Engineer: The target is a DUF6924 domain-containing protein from Pseudonocardia, possibly a single domain of it: MEFPATRRCPLVRTASDTGEGPWNELLGIITPAVFDVVTEDLFGDWPVDRVVAFALEDGVAERHPLLFVVDERTLTDHGFPVVAADLRDEPGRTLRIAAIQLWSVGTDVPHGAVEFAAYADQAQLQPDRVFRGFG

The starting minibinder is: MSEAERQLLAILEKYPSEKGEKIIKLLLGAVAAKNKYERIGYYDEIFQELLKNYSEDDFHKIADLVVKIVKENRN

A model of the two together, with the target as the first chain:
């Protein structure tokens, strides 16, 4: 199996038990110009760490600095906290980002405006460890 | 004028002048920013403007050039 080729940073779904309602709501929030949704159901029930490791092993980092993962927690928790995985600076490091903020990490990090670590460090300061903004 | 600045202006000339003027104004703000949080605010405004008003290909080119220019001029 190969990691699907995408034009933009890939977003994959591992959540298999959640209905399509929350998924469709998430898709309405996120900004399509920043990433590509992988439509193939290849990663159902994979732990996030396994998806990230596979992407790194399969060379996704050669084209994309970030990978996004939508798991059960994303679709059930307040703010739709999407996993962002750093593939470039600290490969394998992850953070949770509220969906409404996903565009910011998806633009600022690939272009080098803001380091992934800045987002991840800010998330660690939050009670639920979800990035919701710098301010 | 740096090469990054020349390339930026060439792209902006493809668009109505008020769009390019807004990008340049925000870019100057980012260069002059007093700290990293103020600078992040300017980057976010630039990228939102690019997402709204520029083609996807030009958005990515301008974003790369903006970041390069800010890094070259802020120390």
């Amino acid at each position: 199996m190969e990691f699907p080729a995408t034009r933009r940073c890939p977003l994959v779904r591992t959540a298999s038990d959640t209905g399509e309602g929350p998924w469709n709501e998430l898709l309405g929030i996120i900004t399509p110009a920043v990433f590509d949704v992988v439509t193939e159901d290849l990663f159902g029930d994979w732990p996030v760490d396994r998806v990230v490791a596979f992407a790194l092993e399969d060379g996704v980092a050669e084209r994309h600095p970030l990978l996004f993962v939508v798991d059960e927690r994303t679709l059930t928790d307040h703010g739709f906290p999407v996993v962002a995985a750093d593939l470039r600076d600290e490969p394998g490091r992850t953070l949770r980002i509220a969906a409404i903020q996903l565009w910011s990490v998806g633009t600022d990090v690939p272009h080098g405006a803001v380091e992934f670590a800045a987002y991840a460090d800010q998330a660690q300061l939050q009670p639920d460890r979800v990035f919701r903004g710098f301010g | 004028m740096s090469e990054a600045e020349r390339q930026l202006l060439a792209i902006l000339e493809k668009y109505p002048s008020e769009k390019g003027e807004k990008i340049i104004k925000l870019l100057l703000g980012a260069v002059a920013a007093k700290n990293k949080y103020e600078r992040i605010g300017y980057y976010d405004e630039i990228f939102q403007e690019l997402l709204k008003n520029y083609s996807e290909d030009d958005f990515h080119k301008i974003a790369d050039l903006v970041v390069k220019i800010v890094k070259e001029n802020r120390n």

Where do they meet?

Analyst: All structures and binding outcomes here are computed, and none is measured. The binder's third helix lies against the target's W103, T107, D108, A113, V114 and F134. Its fourth helix covers target H111 and G112 and reaches R7 and R8. Each round edits the incumbent, the best binder so far.

Engineer: With F47->L and H60->R, would the complex be more or less stable?

Analyst: Far less stable, by prediction, so the start remains the incumbent. Binder F47 rests on target T107, D108 and A113, while binder H60 packs against and hydrogen-bonds to target H111. Losing both rings may spoil that fit, but the variant cannot be placed reliably.

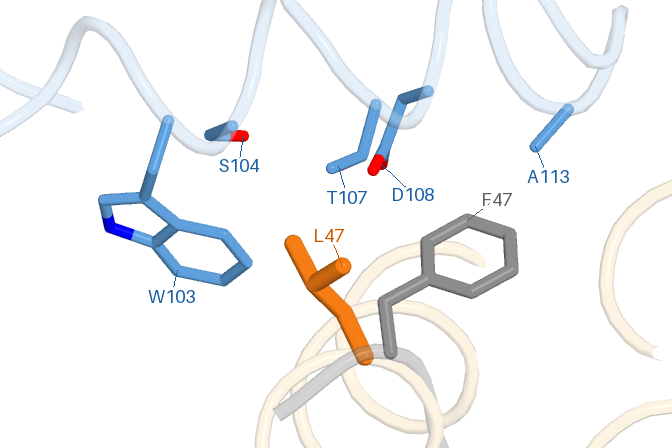
F47->L overlaid on the incumbent's pose near target W103, T107, D108 and A113, with the old side chain gray, the new orange and target residues blue. Each close-up shows one of several predicted models, with close polar atoms joined by dashes; a bond that most other predictions lack is treated as absent in the text.

Engineer: True or false: Y37->W, D44->I and A63->Y would cost some binding.

Analyst: True, the predicted loss is large, and none is kept. The original residues touch target F134, W103 and H111, respectively. Isoleucine removes a negative charge near target D108, and the other edits add bulk. With no dependable pose, the cause stays open.

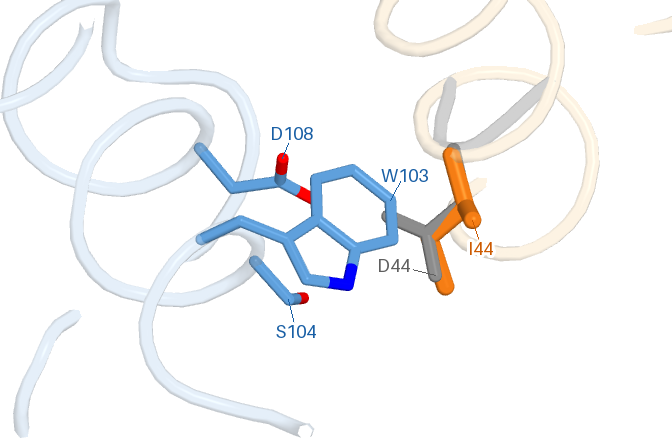
D44->I overlaid on the incumbent's pose beside target W103, S104 and D108.

Engineer: Do I40->R, F47->L and A63->G make the binder less sticky?

Analyst: Yes, much less in the prediction, so the incumbent stays. The new contacts are uncertain. Arginine brings charge to a position facing the target's nonpolar V114 and F134, leucine removes the ring against target T107, and glycine loses the methyl against target H111 and may loosen the helix.

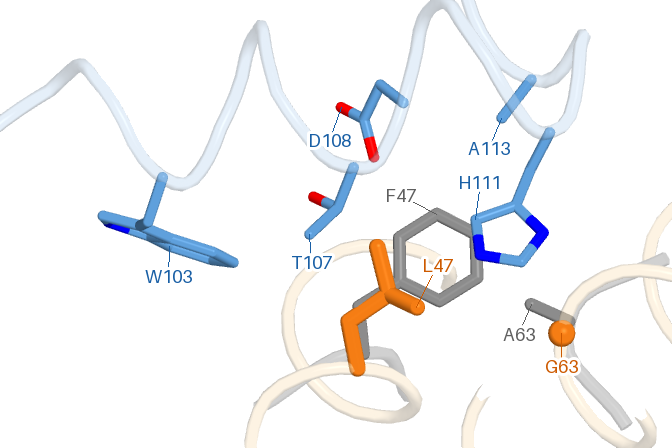
F47->L and A63->G with target W103, T107, D108, H111 and A113.

Engineer: Would D44->H, L50->A and K68->E raise or lower the complex's stability?

Analyst: They raise its predicted stability, giving a new incumbent. Binder D44 sits near the like-charged target D108. Histidine hydrogen-bonds to that aspartate and still packs against target W103, plausibly turning repulsion into attraction. Binder positions 50 and 68 make no lasting contact, though they may contribute. Elsewhere, binder L51 gains target T31, binder E56 and H60 reach target A33, and binder F47 leaves target D108.

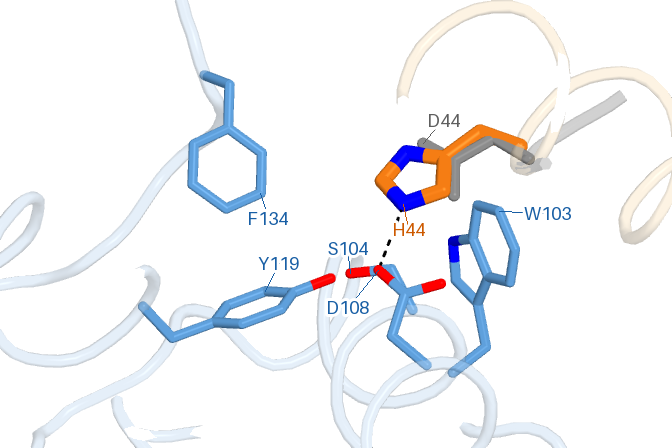
D44->H among target W103, S104, D108, Y119 and F134.

Engineer: True or false: K19->I and R74->Q would weaken binding.

Analyst: False; predicted binding improves, and both carry forward. Position 19 is in the binder's second helix and 74 in its terminal loop. Neither holds onto the target before or after, so the contacts don't explain the gain.

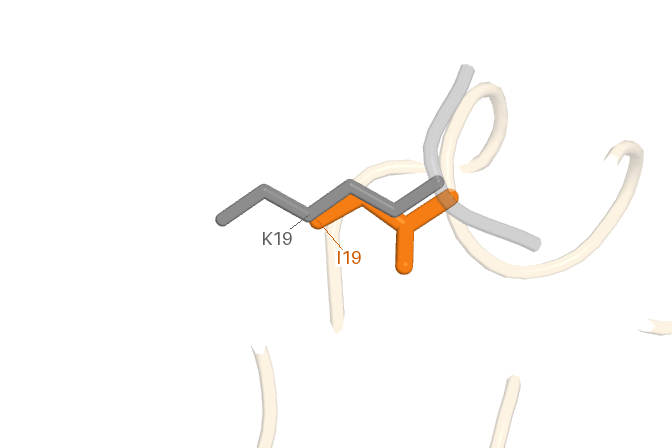
K19->I, with no target residue near enough to draw.

Engineer: With I19->L, H44->D and E45->Q, is the binder less sticky?

Analyst: Yes, far less as modelled, and the incumbent stands. Aspartate 44 finds a hydrogen bond to target S104, but loses the one to target D108 and puts like charges together again. Binder positions 19 and 45 stay off the target, which points to histidine's value without isolating it.

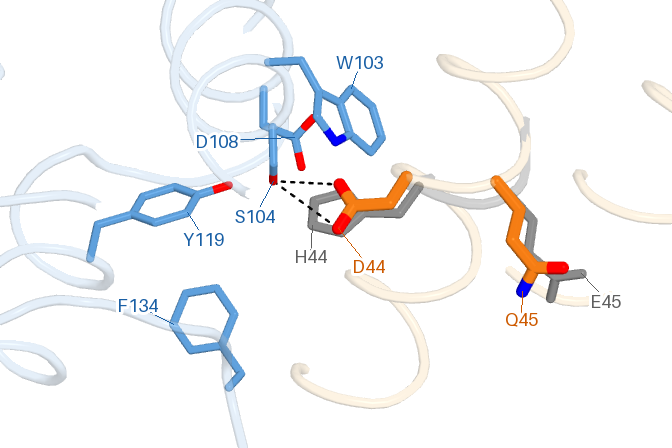
H44->D and E45->Q near target W103, S104 and D108.

Engineer: Would F47->H, E56->A and F59->E leave the complex more or less stable?

Analyst: Much less stable, as computed, so they are dropped. Both binder phenylalanines press on target T107, and binder E56 forms a salt bridge with target R8. Alanine cannot form that bridge, and the polar replacements probably undermine the packing, though no convincing pose emerges.

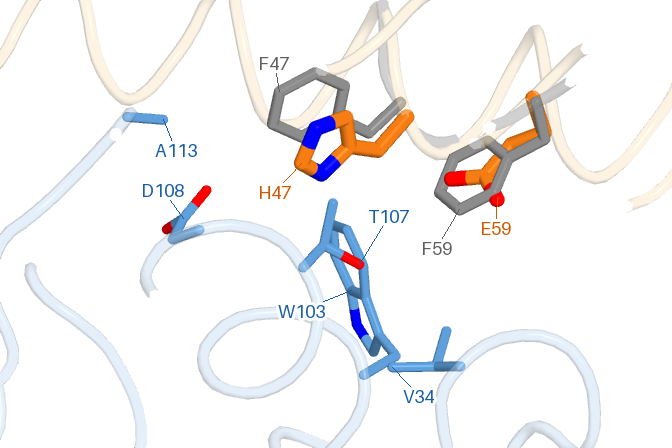
F47->H and F59->E overlaid on the incumbent's pose near target V34, T107 and A113.

Engineer: True or false: Q48->M, D57->P and A63->Y would sacrifice binding.

Analyst: True, predicted binding falls sharply, and the incumbent holds. Binder Y63 keeps target H111, adds T107 and hydrogen-bonds to D108. However, binder position 48 loses target W103, and 57 loses its salt bridges to target R7 and R8. Binder F47 shifts and F59 leaves target T107, perhaps crowded out by the tyrosine.

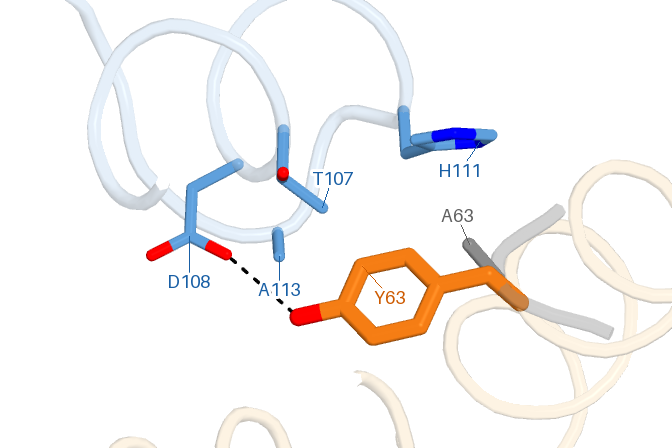
A63->Y beside target T107, D108, H111 and A113.

Engineer: Do I40->S and F59->L reduce stickiness?

Analyst: Yes, the expected drop is large, and neither is kept. Binder I40 covers target V114 and F134, and binder F59 meets target T107. Smaller side chains may leave gaps at both spots, but the variant's placement is uncertain.

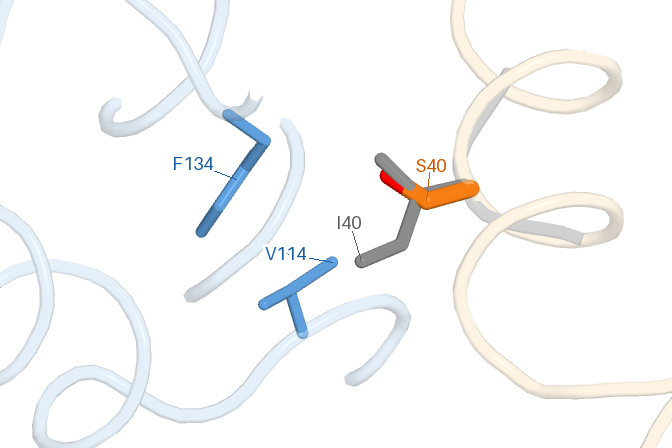
I40->S overlaid on the incumbent's pose by target V114 and F134.

Engineer: With M1->P, E45->L and E56->V, is the complex more or less stable?

Analyst: More stable by prediction, and this becomes the incumbent. Valine 56, in the binder's fourth helix, gives up the salt bridge to target R8 but stays against target A33, whose methyl may suit a nonpolar neighbor. Binder L51 loses its hold on target T31. Binder positions 1 and 45 have no persistent contact, yet could share the credit.

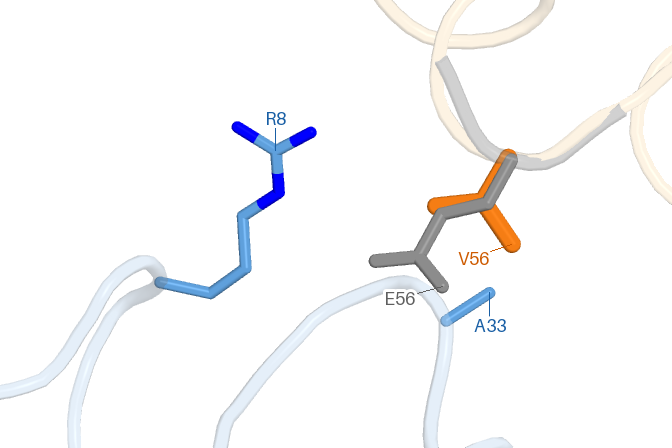
E56->V with target R8 and A33.

Engineer: True or false: F59->M and D64->E would cost binding.

Analyst: True, a great deal in the model, so both are discarded. Methionine loses the ring's contact with target T107 and only grazes A33 and V34. Glutamate merely brushes target H111, where aspartate makes a hydrogen bond. Shape and reach seem to matter even when the chemistry is similar.

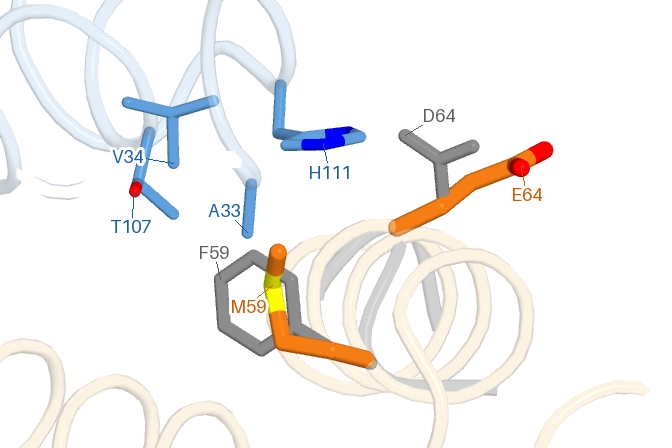
F59->M and D64->E with target A33, V34, T107 and H111.

Engineer: Does the binder become less sticky with F47->L and V67->L?

Analyst: Yes, predicted binding is far weaker, leaving the incumbent unchanged. Binder F47 and V67 both touch target A113, and the valine also meets target H111 and G112. Leucine may be too small at 47 or too long at 67, though there is no trustworthy pose to check.

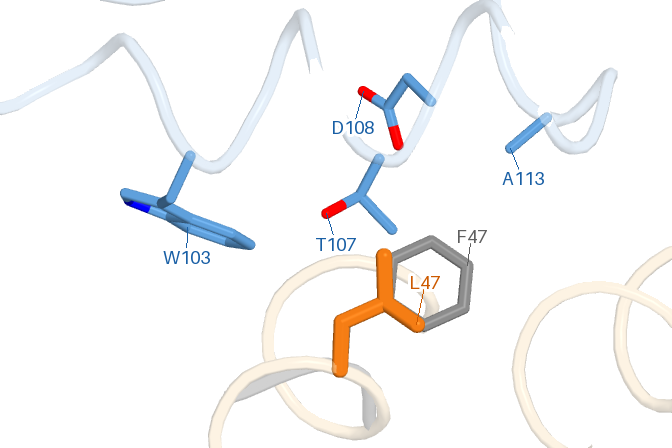
F47->L overlaid on the incumbent's pose near target W103, T107, D108 and A113.

Engineer: Would K36->R with F47->L make the complex more or less stable?

Analyst: Far less stable, as predicted, and neither carries forward. The variant has no clear placement. Binder K36 only skims target A118, and arginine preserves its charge, so the likelier cause is losing the ring against target T107 and A113.

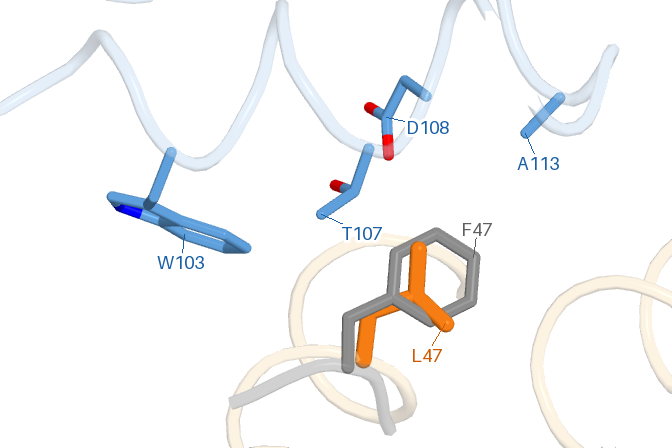
F47->L with target W103, T107, D108 and A113.

Engineer: True or false: Y37->F, H44->F and Q48->K would weaken binding.

Analyst: True, modelled binding is weaker, and the incumbent stays. Without its hydroxyl, binder residue 37 no longer holds target F134. Binder F44 touches target W103 and S104 but loses F134 and the hydrogen bond to D108. Binder K48 retains target W103, so the first two edits look more responsible.

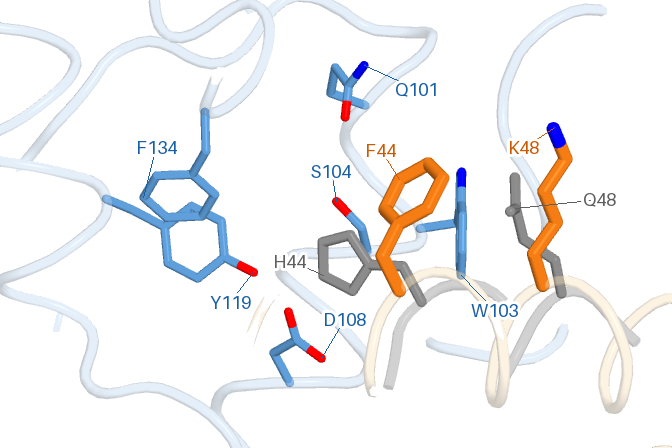
H44->F and Q48->K near target W103, S104, D108 and F134.

Engineer: Is the binder less sticky with L51->P and K71->H?

Analyst: Yes, much less by prediction, so both are dropped. Binder L51 only brushes the target around T31 and V34, but proline could distort the third helix. Histidine may be too short to replace lysine's hydrogen bond to the target's G112 backbone. Without a reliable pose, both ideas are tentative.

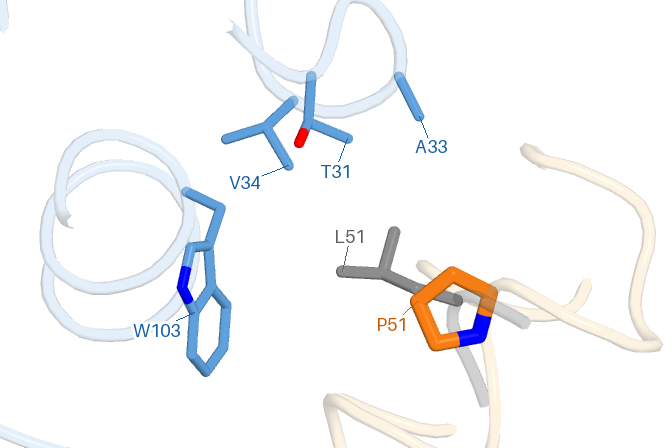
L51->P overlaid on the incumbent's pose near target T31, A33, V34 and W103.

Engineer: Would H44->A, Q48->H and V67->T raise or lower stability?

Analyst: They greatly lower the complex's computed stability, and the incumbent stands. Alanine loses target D108 and F134 and scarcely reaches W103, which binder H48 still contacts. Threonine keeps target G112 and A113 but loses H111. Weakened contact along both helices probably explains the drop.

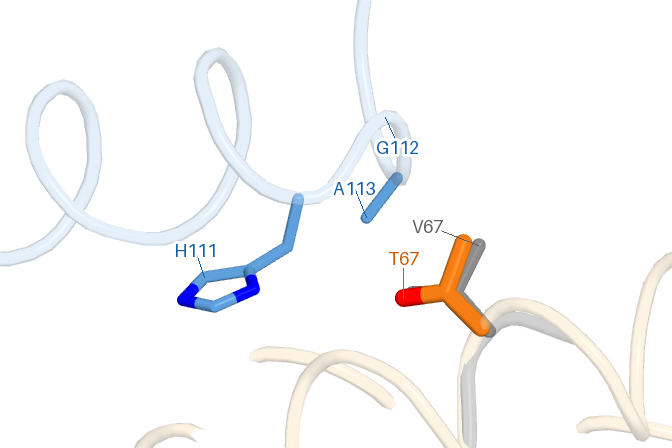
V67->T beside target H111, G112 and A113.

Engineer: Which design comes out best?

Analyst: The one carrying M1->P, K19->I, D44->H, E45->L, L50->A, E56->V, K68->E and R74->Q, predicted to bind far better than the start: PSEAERQLLAILEKYPSEIGEKIIKLLLGAVAAKNKYERIGYYHLIFQEALKNYSVDDFHKIADLVVEIVKENQN

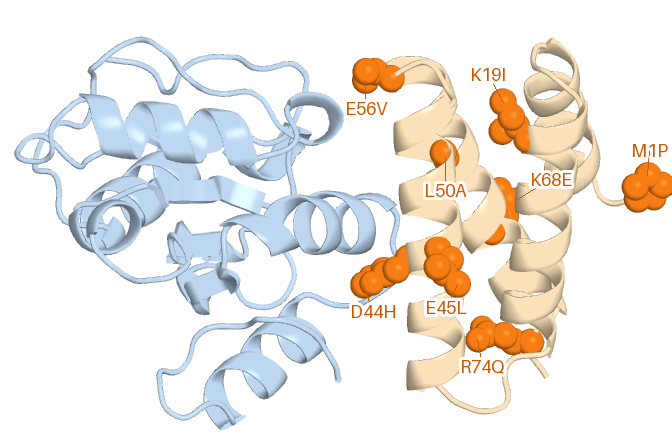
The final complex, with the target pale blue, the binder pale orange and side chains that differ from the start as orange spheres.

Engineer: What does this target want from a binder?

Analyst: The edits come in groups, so individual preferences are inferred. The predictions favor phenylalanines at binder positions 47 and 59 against target T107, with binder Y37 and nonpolar I40 on target F134. At binder 44 they favor histidine, which can both pack against target W103 and hydrogen-bond to D108.

Around target H111, they favor the binder's compact A63 and V67 and its hydrogen-bonding H60 and D64. The binder's long K71 reaches the target's G112 backbone, and its acidic D57 pairs with target R7 and R8, while binder 56 can be nonpolar. They disfavor an acid facing target D108, leucine in place of either phenylalanine, polar residues at binder 40, bulk at 63 and proline in the contacting helices.